Designing a minibinder for the JetD C-terminal domain

The target is a Wadjet protein JetD C-terminal domain-containing protein from Gammaproteobacteria.

Target sequence: MIRLRILDASLTIHSLTDLTLTLSEFKQLKIAAKRVFIVGNKVTMLAFPDHPEAIVIFGLGYAVNLLVDAQCLQGRELYYWGDLDPDGLTILSRLRQYYPQVKSLLMDRKTLEHFKHLVVHAPTQSIEKELQYLTEEECLLYQKLHHGSLRLEQERISFNYLQKSLAI

Starting binder: QNAEEPFVPFENLFSHLPLYGLSGREKRERKLRMLDIYEEWLEMDYEELEEEGKATPEARRQYEEQRRKVEEERRELRRER

All structures and binding outcomes here come from computation rather than measurement.

Q: What does P18G, in a binder loop, do to the starting design?

A: It is expected to enhance affinity, and the variant becomes the incumbent, the best design so far. Pro18 rested against target Gln132, whereas glycine only grazes Glu130, Leu131 and Gln132. Binder His16 gains hydrogen bonds to the backbone of target Lys129 and Leu131, though it stops packing against Glu128 and binder Leu17 leaves Glu136. Glycine's flexibility probably lets the loop settle along the target's backbone.

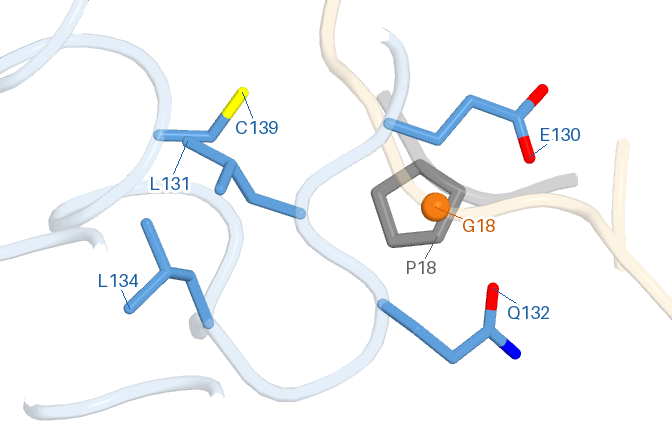
P18G near target Glu130, Leu131 and Gln132, with the old side chain gray, the new one orange and target residues blue. Only one of the repeated predictions is pictured each time, with dashes for its possible hydrogen bonds; some don't hold up in repeat predictions, and the text doesn't count them.

Q: How does S15N+L17I, in the same loop, compare with the incumbent?

A: The variant is predicted to bind more weakly. Leu17 packed against target Cys139, which the differently branched isoleucine hardly reaches. Asn15, like serine, only brushes target Gln143, and binder His16 loses its hydrogen bond to the Glu128 backbone. Either edit could be responsible.

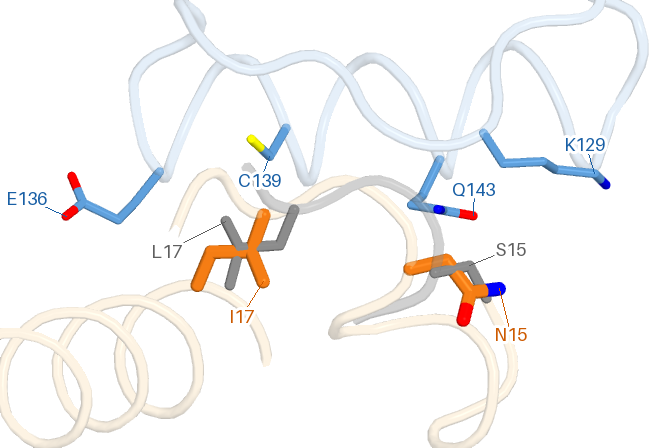
S15N+L17I with target Lys129, Glu136, Cys139 and Gln143.

Q: What follows from E52Q in the binder's second helix?

A: Predicted affinity is about the same, so the incumbent stays. Neutral glutamine gives up the salt bridge to target Lys116, suggesting that this charge pair contributes little.

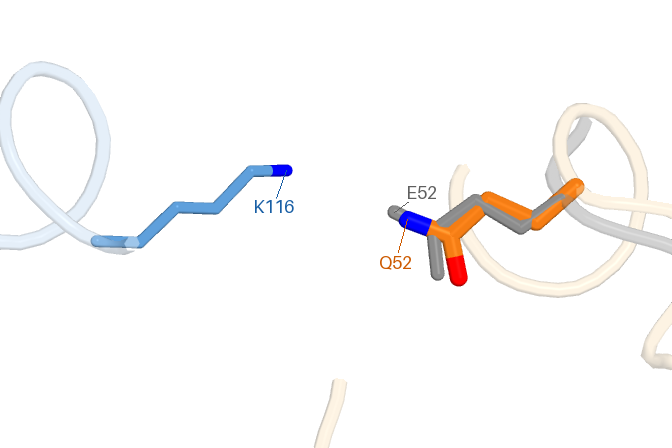
E52Q beside target Lys116.

Q: What about S15P+M44Q, in the loop and second helix?

A: No real change in affinity is expected. Gln44 keeps methionine's packing against target Arg109 and adds a hydrogen bond to it. Pro15 has no lasting target contact, and binder Asn12 and His16 lose hydrogen bonds. Gains and losses may cancel.

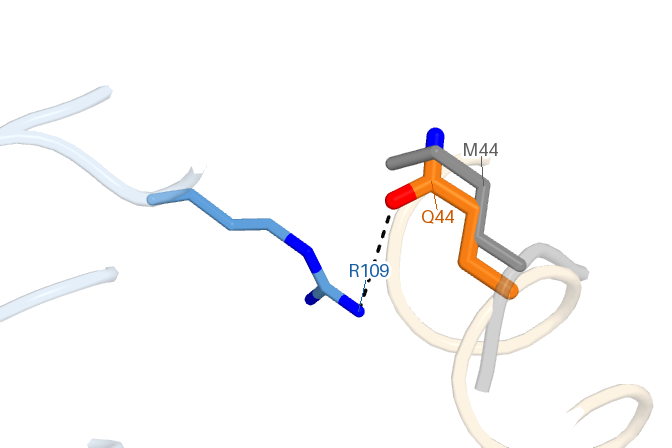
M44Q beside target Arg109.

Q: How does the loop edit Y20F fare?

A: It is predicted to bind about as tightly as the incumbent. The hydrogen bond to target Gln132 comes from this residue's backbone, so it survives removal of the tyrosine hydroxyl.

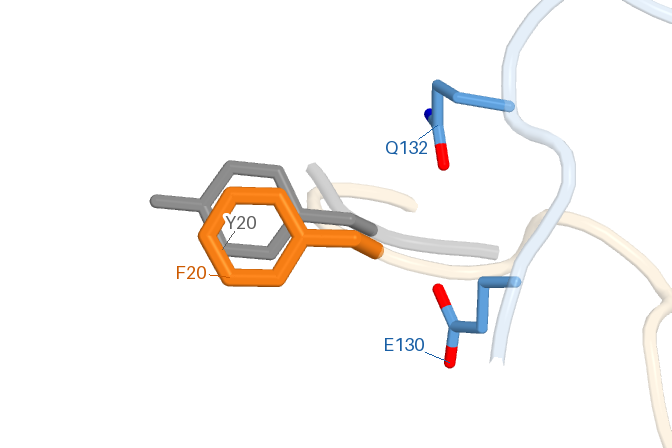
Y20F near target Glu130 and Gln132.

Q: And Y20G+E48M, in the loop and second helix?

A: Expected affinity again holds level. Gly20 keeps the backbone bond to target Gln132 and adds another to Glu130, so the ring seems dispensable. Met48 loses glutamate's salt bridge to target Lys116 but also ends its like-charge approach to Glu113, possibly an even trade.

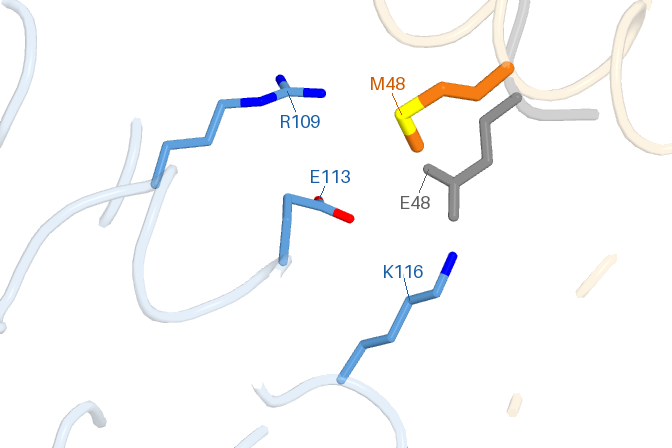
E48M with target Arg109, Glu113 and Lys116.

Q: What happens with S15E+Y38I, also in the loop and second helix?

A: The pair is expected to reduce affinity sharply. Ile38 still packs on target Leu140, as tyrosine did, and Glu15 only skims Gln143. However, binder Val8 and Asn12 lose their hold on Gln143, and His16 its bond to Glu128. The added negative charge could disturb the loop, or isoleucine could suit the helix poorly; this variant cannot separate the two.

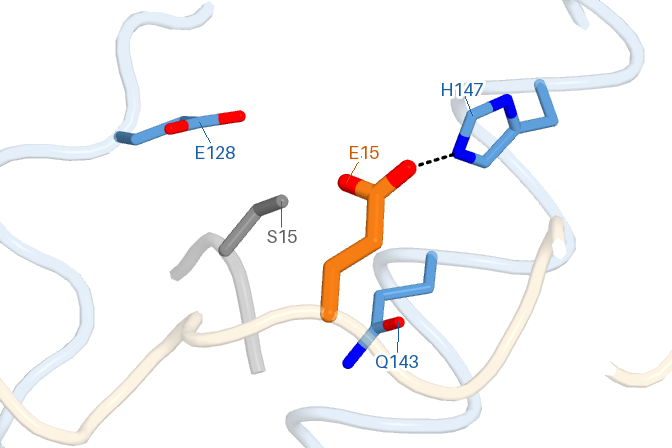
S15E with target Glu128, Gln143 and His147.

Q: What is the effect of R30K in the second helix?

A: The binding prediction is essentially unchanged. Arg30 formed a salt bridge with target Glu136 and a hydrogen bond to the Leu134 backbone, while lysine merely packs against Glu136. Binder Arg33 also pairs with Glu136, which may cushion the loss.

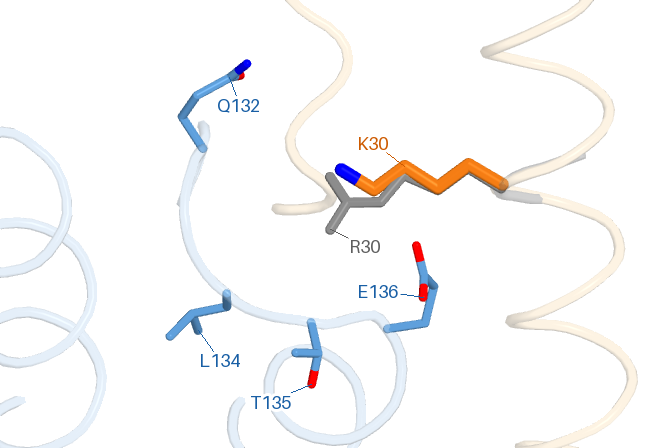
R30K with target Gln132, Leu134, Thr135 and Glu136.

Q: How does P9R+Y38L, in the N-terminal loop and second helix, perform?

A: Weaker binding is predicted. The new side chains keep the old partners, Arg9 against target His147 and Leu38 against Leu140. Elsewhere some contacts form, while binder Val8 leaves Lys144 and His16 loses its bond to Glu128. Proline's rigidity or tyrosine's broad ring may matter, but the contacts do not settle the cause.

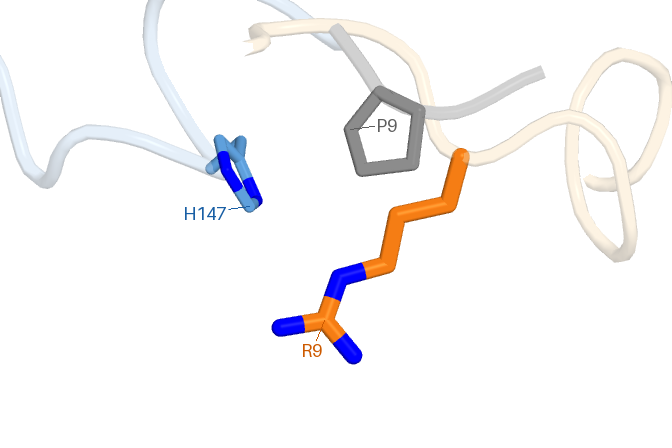
P9R beside target His147.

Q: What comes of G18W+D45W, in the loop and second helix?

A: This variant is predicted to bind much more weakly. Trp18 packs on target Lys129 and Gln132, but binder His16 loses its hydrogen bonds to the backbone of Glu128 and Lys129. Trp45 forfeits aspartate's salt bridges to target Arg109 and Lys144. Both bulky replacements plausibly contribute.

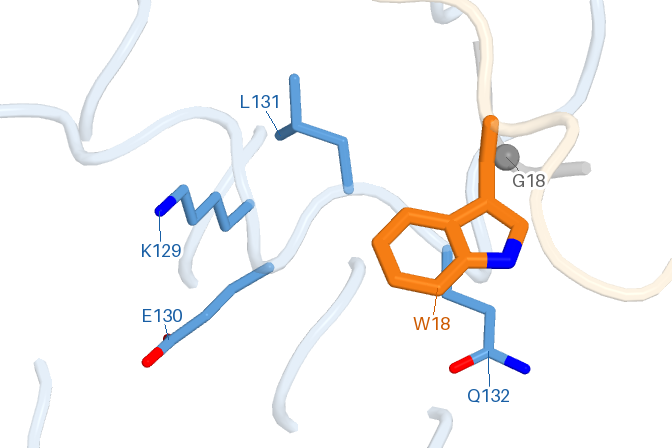
G18W with target Lys129, Glu130, Leu131 and Gln132.

Q: What does the loop edit G18A do on its own?

A: A large drop in affinity is expected. Alanine makes only faint contact with target Gln132, and binder His16 again loses its bonds to Glu128 and Lys129. New backbone bonds from binder Glu5 and Phe7 to target His147 do not compensate. Taken with proline and tryptophan, this suggests the loop needs a shape or close approach that glycine best allows.

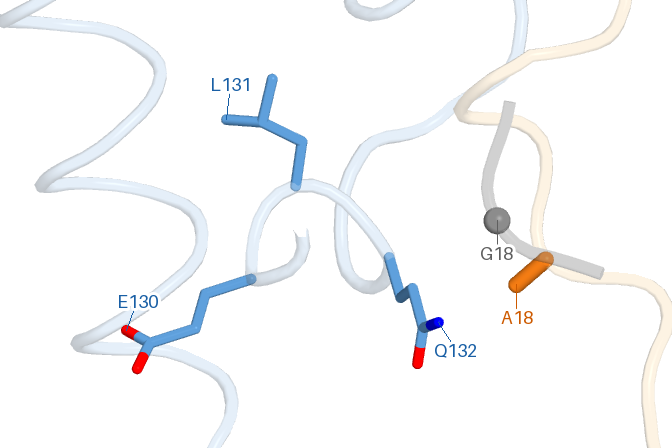
G18A near target Glu130, Leu131 and Gln132.

Q: How does D45Q alone, in the second helix, turn out?

A: It is expected to reduce affinity. The salt bridges to target Arg109 and Lys144 disappear, and glutamine finds no stable partner. Binder Glu52 also parts from Lys116. Negative charge at position 45 seems valuable despite the nearby target Glu113.

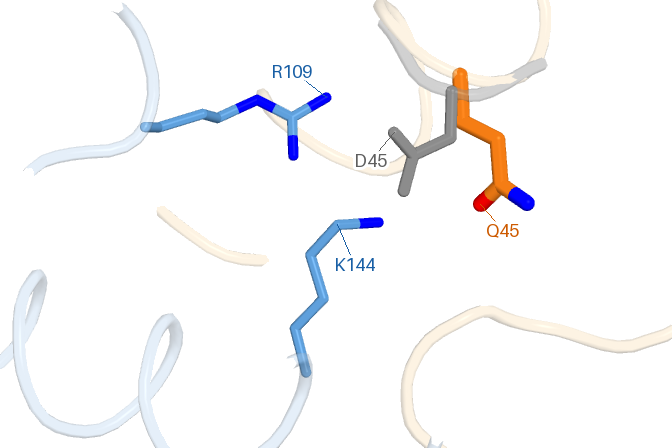
D45Q with target Arg109 and Lys144.

Q: What about N12Q in the binder's first helix?

A: Predicted binding stays much as it was. Residue 12 bonds to target Gln143 through its backbone, so lengthening the side chain leaves that link intact.

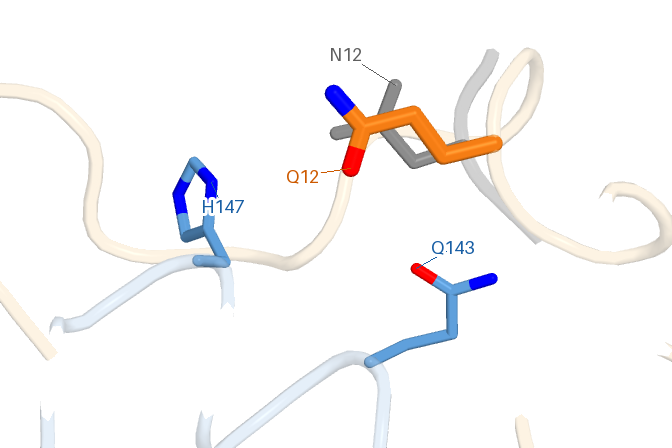
N12Q near target Gln143 and His147.

Q: What results from Y46L+A59V, in the second and third helices?

A: The variant is predicted to bind more tightly and becomes the incumbent. Neither position has a persistent target contact before or after. Elsewhere, binder Phe7 gains packing on target Leu140 and Lys144, and Val8 shifts from Lys144 to His147, while His16 stops packing on Leu131 and Asp45 loses its bridge to Lys144. The benefit is presumably indirect, perhaps through the binder's own packing, and cannot be assigned to either edit.

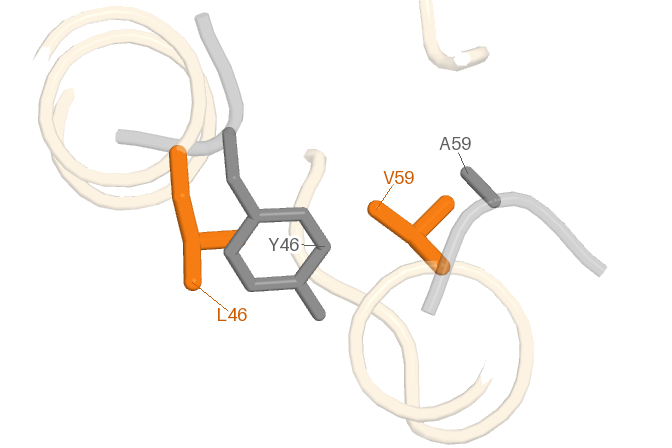
Y46L+A59V, with no target residue close enough to be drawn.

Q: How does S15T+W41F, in the loop and second helix, compare with this incumbent?

A: Lower affinity is predicted. Trp41 lay against target Arg109, Glu137, Leu140 and Leu141; the smaller phenylalanine loses Leu141, though it adds a backbone bond to Arg109. Binder Phe7 moves from Leu140 toward Leu141, and Val8 and Pro9 leave His147. Tryptophan probably fills this patch better, but Thr15, itself scarcely in contact, may share the blame.

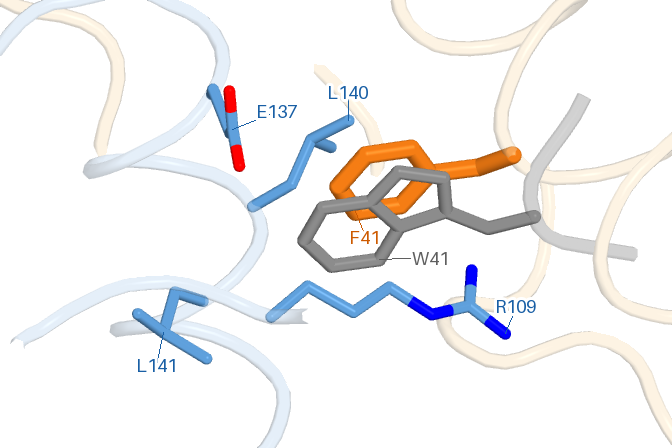
W41F with target Arg109, Glu137, Leu140 and Leu141.

Q: What does the loop edit S15N do by itself?

A: It is expected to reduce affinity. Asn15 makes a backbone hydrogen bond to target Gln143, which serine only grazed, and binder Val8 shifts from His147 back to Lys144. Other polar contacts also appear, so the contacts offer no clear explanation.

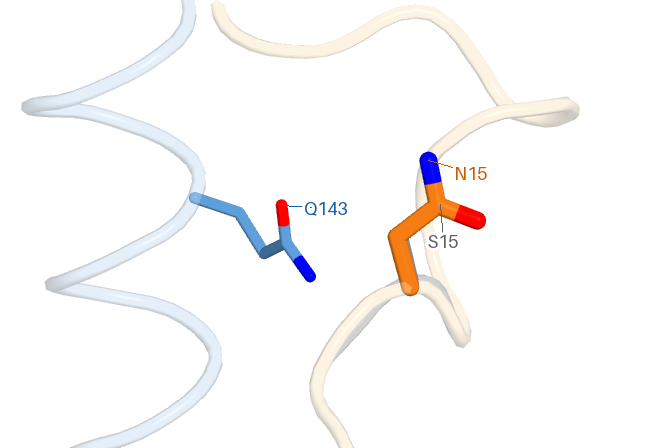
S15N beside target Gln143.

The best design overall carries P18G+Y46L+A59V. It is predicted to bind far more tightly than the start, with a confidently modelled interface.

Final binder: QNAEEPFVPFENLFSHLGLYGLSGREKRERKLRMLDIYEEWLEMDLEELEEEGKATPEVRRQYEEQRRKVEEERRELRRER

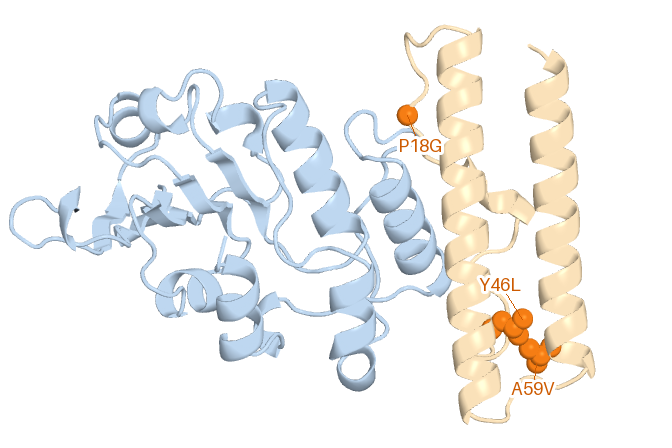
The final complex, with the target pale blue, the binder pale orange and the side chains that differ from the start as orange spheres.

The predictions favor a binder that covers target Cys139, Leu140 and Leu141 with hydrophobic side chains, here Phe7, Leu17, Met34, Ile37, Tyr38 and Trp41, while Val8 and Pro9 rest on target His147. Around that patch they favor an acidic residue at binder position 45 facing Arg109, and basic residues at 30 and 33 facing Glu136. In the loop they favor glycine at 18, with His16 hydrogen-bonded to the backbone of target Glu128, Lys129 and Leu131. Leu46 and Val59 are worth keeping together, although they lie outside the interface.

Binder positions 12, 20, 44, 48 and 52 appear tolerant of the replacements tried, and lysine can serve at 30. The predictions argue against a side chain at 18, loss of the charge at 45 and asparagine at 15. More tentatively, since these edits came only in pairs, they discourage replacing Pro9 or Leu17, or shrinking the aromatic residues at 38 and 41.